# Antibody Fv variants against an Hpt domain-containing protein

A glutamate near the end of a helix, with a second glutamate beside it, marks this site on an Hpt domain-containing protein from *Eisenbergiella tayi*. Structures and outcomes here are computed rather than measured, each shift in binding reflecting how a prediction rates the variant's interface.

Target sequence: MKFLKMVLKDTSFKDLCDAMEEQDYEKAFRAVHTLKGVLLNLGLTVQGRYAAALTEALRGRQENEEIKPLFTQLVSSYGEMCSAIKELAETSETGGIQNG

Starting Fv: VH: QVQLQQSDAELVKPGASVKISCKASGYNFAKFDIHWAKQKPEQGLEWIGYIYPKNGDSKYNEKFKGKATLTADKSSSTAYMQLNSLTSEDSAVYFCKRDWFRHWGQGTTLTVSS VL: DIQMTQSPASLSVSVGETVTITCRASENIPSLLAWYQQKQGKSPQLLVYAPVVLRDGVPSRFSGSGSGTQYSLKINSLQSEDFGSYYCQHEPDDLLTFGGGTRLEIK

The two are predicted to dock like this:
């Protein structure tokens, strides 16, 4: 649980998304290569495999038809992971902090 | 660094046409779609269409086919939207934006007034 | 065609409260979804995209979540400068789609 929250603090996914929006495939490759390592070291095998596939598609640092589908697949899987981690954290808390 | 600078506000009569420009800088203009959106006062955003400047490919929301024509000039890094047969329903702010999320023009206000 | 349903359409809240705005897609979508804030008379400003990535300079009280058909923007401890309109955007291969918007007003 605690080290799964460390994934949410990692900046490589954000760096990947920023680079992809700018079509900066050098930065995108470096970001996804780092992200792959983070995900696999934490045992997040599904997300890690999507990151690995995108790493290989970006190795040439050029646009090709595989990049966007693989990126989109990684983004969806990463979002599901983030939602699951946040739900687990929230189930340990039952009260609001607002005066009501 | 990336900037989309739109042309000034327009005041026009019904039945006229107008051409709104969106001048891009700070990136490779040819490689990114330019989208256009309409926003009437106190209303939501409505997608009009896009143009891909590299090859001129475009796609339109069906609602705007025949109303809007999208073009791009690679030599001046400028995208254009022409609106025809103007009516008061065309009075709105029009935005250009770059593919995907981050970069928007400042908006161009069009007022169609008799 | 994918429809994006955004709720609520408007919300009146006090400074310091927590707000959640939702967008629901009519079918599973690729998670290339973004949230914008728009002040009156200004262009939309990106807050969150992909849908969990916070844009640089956006306060950490904003957060995004979601996948598949349901996406949310959460604002913790609302500040007076958060007043304005909020939109989600999905960019499918065929058609760019905006949610209907949420007007956030100070009570």
């Amino acid at each position: 649980m605690k080290f799964l929250k460390m994934v949410l603090k990692d900046t490589s996914f954000k760096d990947l998304c920023d680079a992809m929006e700018e079509q900066d495939y050098e930065k995108a490759f470096r970001a996804v290569h780092t992200l792959k390592g983070v995900l696999l070291n934490l045992g997040l095998t599904v997300q890690g495999r999507y990151a690995a596939a995108l790493t290989e598609a970006l190795r040439g640092r050029q646009e090709n038809e595989e990049i966007k589908p693989l990126f989109t697949q990684l983004v969806s899987s990463y979002g599901e992971m983030c939602s699951a981690i946040k739900e687990l954290a929230e189930t340990s808390e039952t009260g609001g902090i607002q005066n009501g | 660094q990336v900037q989309l600078q739109q042309s000034d506000a327009e005041l026009v009569k019904p039945g006229a046409s107008v051409k709104i420009s969106c001048k891009a800088s700070g990136y490779n203009f040819a490689k990114f779609d330019i989208h256009w959106a309409k926003q009437k006062p106190e209303q939501g955003l409505e997608w009009i269409g896009y143009i891909y400047p590299k090859n001129g490919d475009s796609k339109y929301n069906e609602k705007f086919k025949g109303k809007a024509t999208l073009t791009a000039d690679k030599s001046s890094s400028t995208a254009y939207m022409q609106l025809n047969s103007l009516t008061s329903e065309d009075s709105a702010v029009y935005f250009c934006k770059r593919d995907w999320f981050r970069h928007w023009g400042q908006g161009t206000t069009l007022t169609v007034s008799s | 065609d994918i429809q994006m349903t955004q709720s609520p359409a408007s919300l009146s809240v006090s400074v310091g409260e927590t707000v959640t705005i939702t967008c629901r897609a009519s079918e599973n979508i690729p998670s290339l979804l973004a949230w914008y804030q728009q002040k009156q008379g200004k262009s939309p400003q990106l807050l969150v995209y992909a849908p969990v990535v916070l844009r640089d300079g956006v306060p950490s009280r904003f957060s995004g979540s979601g996948s598949g058909t349901q996406y949310s923007l959460k604002i913790n401890s609302l500040q007076s400068e958060d007043f304005g309109s909020y939109y989600c955007q999905h960019e499918p291969d065929d058609l760019l789609t905006f949610g209907g918007g949420t007007r956030l007003e100070i009570k």

Numbering is sequential along each chain. Antibody residues are marked heavy or light, and all others belong to the target. The heavy chain gathers around those glutamates, Glu21 and Glu22, while the light chain lies across helices bearing Phe13, Cys17, Phe71 and Val75. Each step modifies the incumbent, the best design so far, and is compared with it.

## Step 1

With heavy tryptophan 100 to methionine and light proline 30 to leucine, serine 31 to glycine and valine 53 to isoleucine in place, predicted binding falls sharply. The variant has no reliable placement on the target. In the incumbent, heavy Trp100 lies against Met20, Glu21 and Phe71, light Pro30 and Ser31 cover Thr72, Val75 and Ser76, and light Val53 meets Phe13 and Lys14. Any of these contacts could be disturbed.

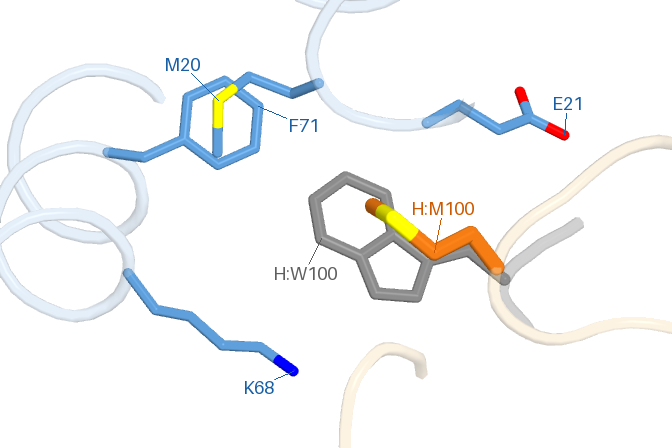
Heavy tryptophan 100 to methionine near Met20, Glu21, Lys68 and Phe71, with the old side chain gray, the new one orange and target residues blue. These views use one predicted model apiece and draw its polar contacts as dashes; the text follows the consensus of the predictions, so the two can differ.

## Step 2

It would seem that heavy lysine 31 to arginine and phenylalanine 32 to leucine, with light proline 30 to valine and serine 31 to proline, leave predicted affinity much lower. No dependable complex emerges. The original heavy pair meets Glu22 and Gln23, and light Ser31 forms a backbone hydrogen bond with Ser76. Proline lacks an amide hydrogen and restricts the loop, one possible cause among several.

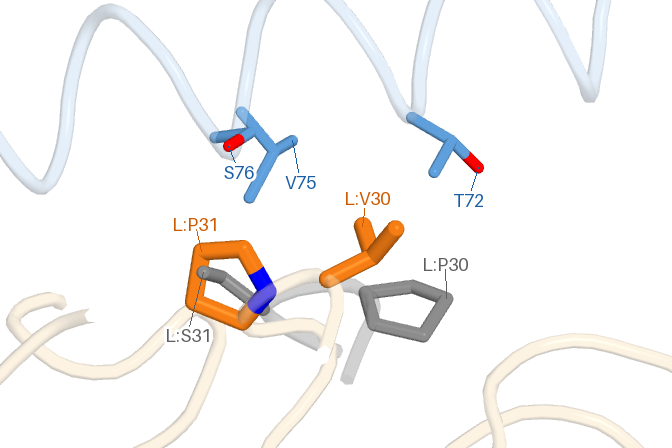
Light serine 31 to proline and proline 30 to valine near Thr72, Val75 and Ser76.

## Step 3

In silico, heavy tyrosine 52 to asparagine, aspartate 99 to glycine and arginine 102 to phenylalanine, with light leucine 54 to threonine, should raise affinity. This variant becomes the incumbent. Heavy Phe102 gives up the arginine's salt bridges to Asp18 and Glu21, but rests against Glu21 and keeps the backbone hydrogen bond to it. Heavy Gly99 removes a negative charge near Glu21, which may offset the lost positive one. The other changed positions make little or no contact, and no single change can be credited.

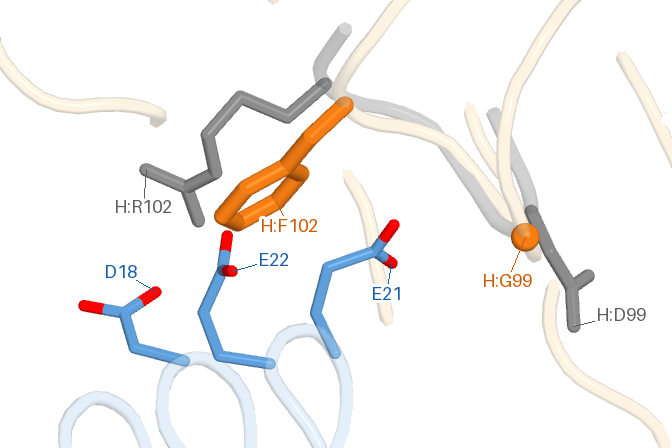
Heavy arginine 102 to phenylalanine and aspartate 99 to glycine near Asp18, Glu21 and Glu22.

## Step 4

Binding-wise, the light tyrosine 49 to isoleucine variant is predicted to be severely impaired. This framework tyrosine sits against Cys17 and hydrogen-bonds to both the side chain and backbone of Asp18. Isoleucine has neither its reach nor its hydroxyl, which probably explains why the model can no longer place the Fv with confidence.

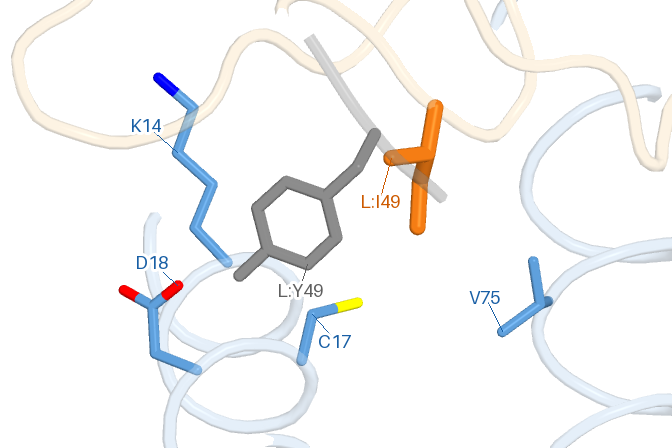
Light tyrosine 49 to isoleucine near Lys14, Cys17, Asp18 and Val75.

## Step 5

With heavy lysine 31 to asparagine in place, modelled binding falls. The lysine lies along Gln23 and hydrogen-bonds to that residue's backbone. Asparagine retains only the bond made through its own backbone, so it may be too short for this target loop.

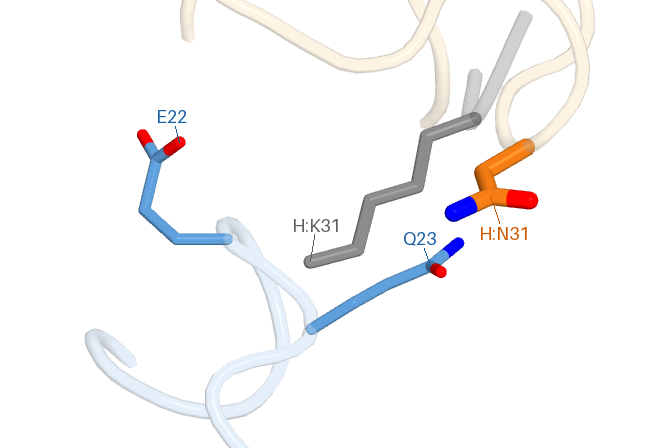
Heavy lysine 31 to asparagine near Glu22 and Gln23.

## Step 6

It would seem that light valine 52 to alanine leaves computed affinity about where it was. Valine touches Phe13, Tyr78 and Cys82, whereas alanine makes no lasting contact. New hydrogen bonds, including light Tyr49 to the Cys17 backbone and light Thr54 to Lys14, may compensate. The incumbent keeps its valine.

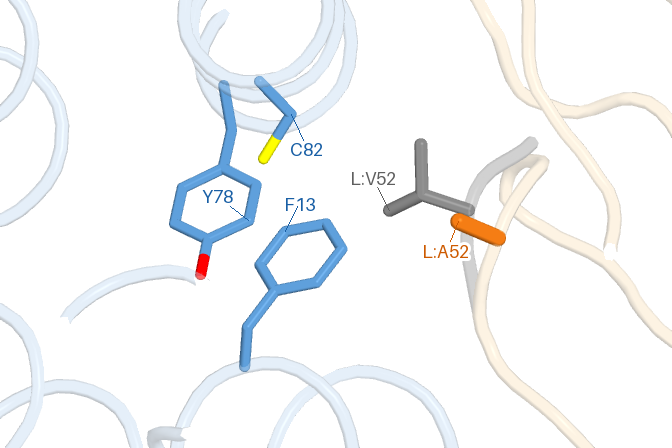
Light valine 52 to alanine near Phe13, Tyr78 and Cys82.

## Step 7

In silico, heavy arginine 98 to tyrosine, phenylalanine 102 to tyrosine and histidine 103 to asparagine, with light valine 52 to tyrosine, should lower affinity greatly. The binding geometry becomes uncertain. Heavy Arg98 and His103 ordinarily hold Glu22 by a salt bridge and a hydrogen bond, and tyrosine cannot replace that charge. Light Tyr52 may also crowd Phe13, Tyr78 and Cys82.

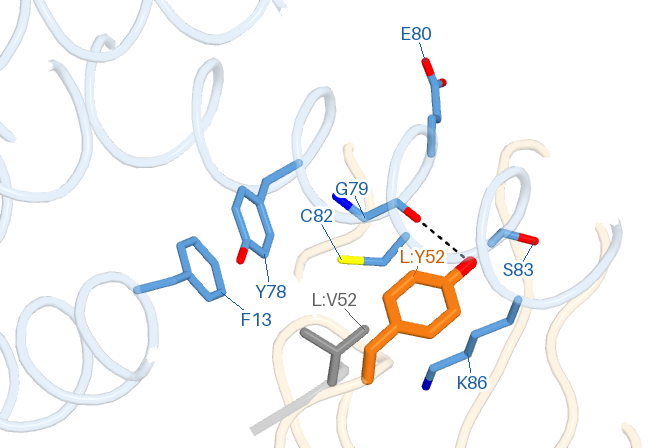
Light valine 52 to tyrosine near Phe13, Tyr78, Cys82 and neighboring residues.

## Step 8

Binding-wise, the variant with heavy phenylalanine 101 to proline and light proline 30 to tyrosine and alanine 50 to leucine is predicted to be badly impaired. It finds no convincing orientation. Heavy Phe101 bonds to Glu21 through its backbone, where proline cannot donate a hydrogen. The light changes add bulk where small residues meet Thr72, Phe13 and Cys17, so crowding is also plausible.

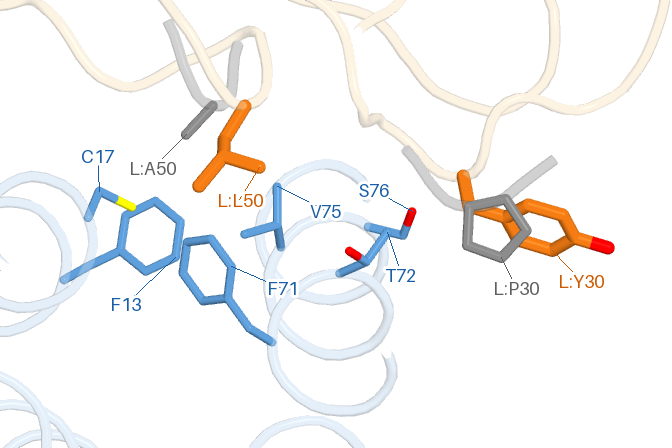
Light alanine 50 to leucine and proline 30 to tyrosine, laid onto the earlier design's pose near Phe13, Cys17, Phe71 and Thr72.

## Step 9

With heavy phenylalanine 32 to methionine, arginine 98 to leucine and phenylalanine 102 to leucine, plus light valine 53 to isoleucine, predicted binding falls steeply. No trustworthy arrangement results. The heavy changes remove the charge paired with Glu22 and the rings lying against Glu21, Glu22 and Gln23. Light Ile53 adds volume beside Phe13, Lys14 and Cys17. These effects cannot be separated.

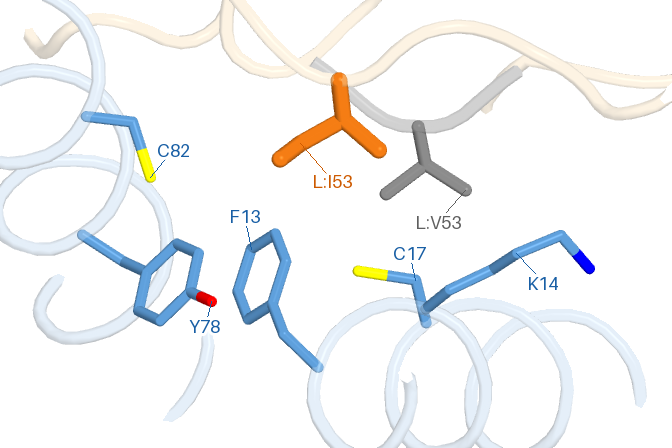
Light valine 53 to isoleucine near Phe13, Lys14 and Cys17.

## Step 10

It would seem that light aspartate 94 to asparagine leaves predicted affinity higher, and the change is carried forward. Aspartate forms a salt bridge with Lys68, which asparagine only grazes, while heavy Trp100 gains a backbone hydrogen bond to Glu21. An exposed salt bridge can be worth little, and releasing it may let the heavy loop settle, though the contacts do not establish this.

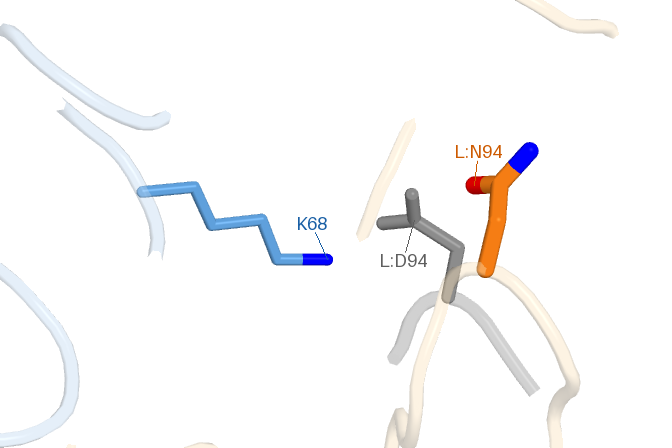
Light aspartate 94 to asparagine near Lys68.

## Step 11

In silico, light valine 52 to isoleucine, valine 53 to isoleucine and asparagine 94 to aspartate should lower affinity substantially. The isoleucines touch the same target residues as the valines, and the Lys68 salt bridge returns, so the contacts explain little. Reversing step 10 probably accounts for part of the loss, and a tighter fit around Phe13 may add to it.

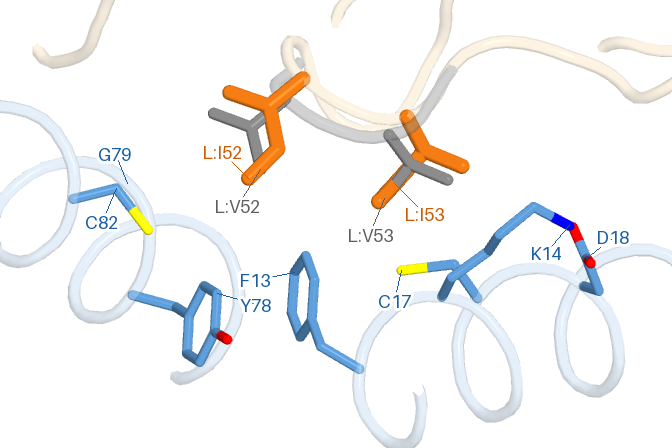
Light valine 52 to isoleucine and valine 53 to isoleucine near Phe13, Lys14, Cys17, Tyr78 and Cys82.

## Step 12

Binding-wise, the variant with heavy phenylalanine 102 to tyrosine and light tyrosine 49 to phenylalanine, valine 53 to proline and aspartate 56 to asparagine is predicted to be greatly impaired. Its position on the target is unresolved. Light Phe49 lacks the hydroxyl that bonds to Asp18, and light Asn56 lacks the charge that pairs with Lys14. The first loss echoes step 4, although it is not isolated here.

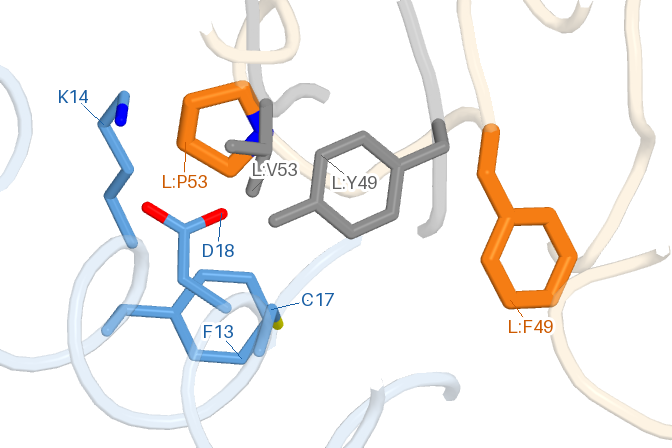
Light valine 53 to proline and tyrosine 49 to phenylalanine near Phe13, Lys14, Cys17 and Asp18.

## Step 13

With light leucine 32 to glutamate in place, modelled binding drops drastically, leaving no well-defined complex. Leucine makes a nonpolar contact with Phe71. A carboxylate there would probably shed water without adequate compensation, even with Lys68 nearby.

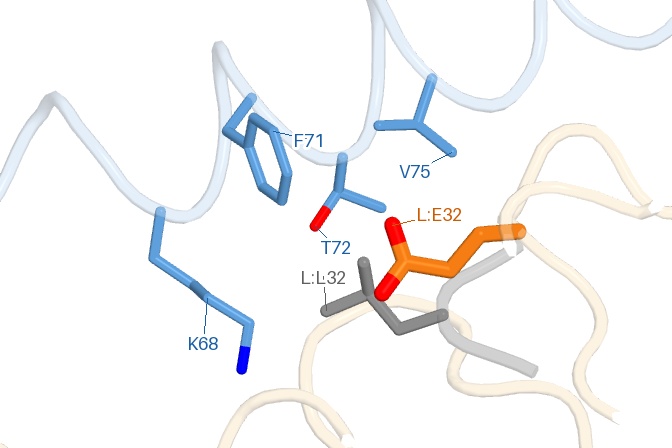
Light leucine 32 to glutamate near Lys68, Phe71, Thr72 and Val75.

## Step 14

It would seem that heavy lysine 54 to glycine, glycine 99 to valine and tryptophan 100 to proline, with light isoleucine 29 to lysine, leave predicted affinity roughly where it was. Heavy Pro100 still touches Glu21 but loses the tryptophan's backbone bond to it and the contacts with Met20, Lys68 and Phe71. Heavy Arg98 gains a salt bridge to Glu21, perhaps compensating. The other changed positions hardly meet the target, and the incumbent stands.

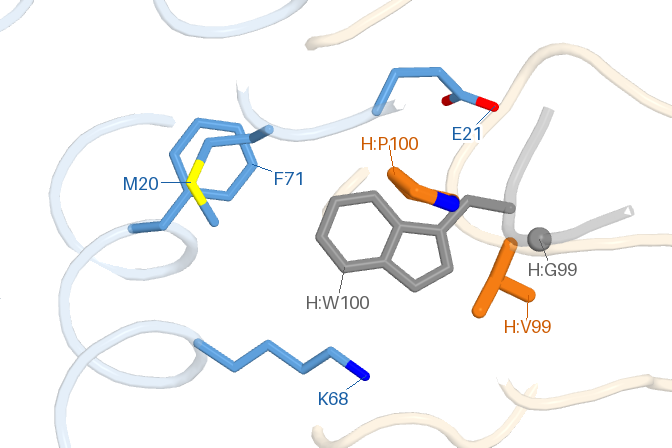
Heavy tryptophan 100 to proline and glycine 99 to valine near Met20, Glu21, Lys68 and Phe71.

## Step 15

In silico, heavy aspartate 57 to asparagine with light proline 51 to valine and arginine 55 to lysine should raise affinity, and all are kept. Light position 51 only brushes Val75, before and after, and the others make no stable contact, so the effect is presumably indirect. Heavy Phe101 now rests on Glu21, and light Pro30 reaches Gln73 and Ser76 as light Ser31 loses its packing.

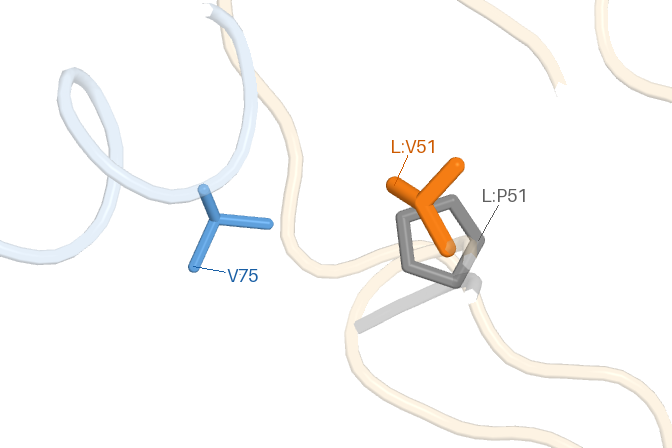
Light proline 51 to valine near Val75.

## The resulting design

The step 15 variant is the best overall, with a confidently modelled interface and far stronger predicted binding than the start. It carries heavy Asn52, Asn57, Gly99 and Phe102, and light Val51, Thr54, Lys55 and Asn94.

Final Fv: VH: QVQLQQSDAELVKPGASVKISCKASGYNFAKFDIHWAKQKPEQGLEWIGYINPKNGNSKYNEKFKGKATLTADKSSSTAYMQLNSLTSEDSAVYFCKRGWFFHWGQGTTLTVSS VL: DIQMTQSPASLSVSVGETVTITCRASENIPSLLAWYQQKQGKSPQLLVYAVVVTKDGVPSRFSGSGSGTQYSLKINSLQSEDFGSYYCQHEPDNLLTFGGGTRLEIK

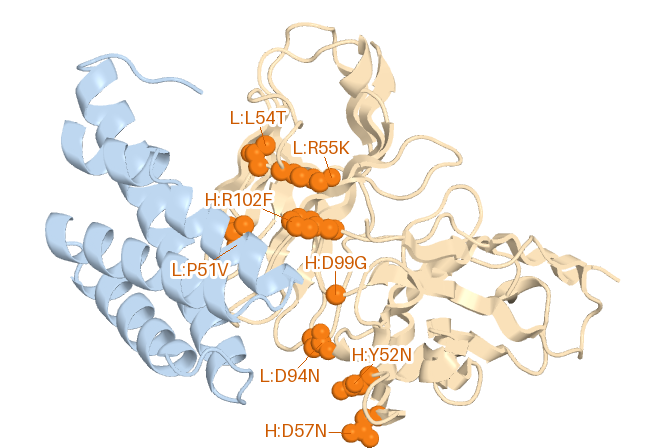
The whole final complex, with the target pale blue, the Fv pale orange and side chains that differ from the start as orange spheres.

## What the target wants

The predictions favor heavy residues 100 to 102 holding Glu21 through backbone hydrogen bonds and packing. Aromatics fill these positions, although the tryptophan can be lost without evident cost in one combination. The favored design also pairs Glu22 with positively charged heavy Arg98 and polar His103, and Gln23 with the long side chain of heavy Lys31.

On the light chain, single changes give the clearest guidance: tyrosine at 49 for Cys17 and Asp18, nonpolar leucine at 32 against Phe71, and neutral asparagine rather than aspartate at 94. Light Glu91 pairs with Lys68, and light Asp56 with Lys14.

The predictions disfavor an acid against Phe71, isoleucine at light 49 and asparagine at heavy 31. More tentatively, since the evidence comes from combined changes, they argue against replacing heavy Arg98 or enlarging the small light residues at 50, 52 and 53 around Phe13.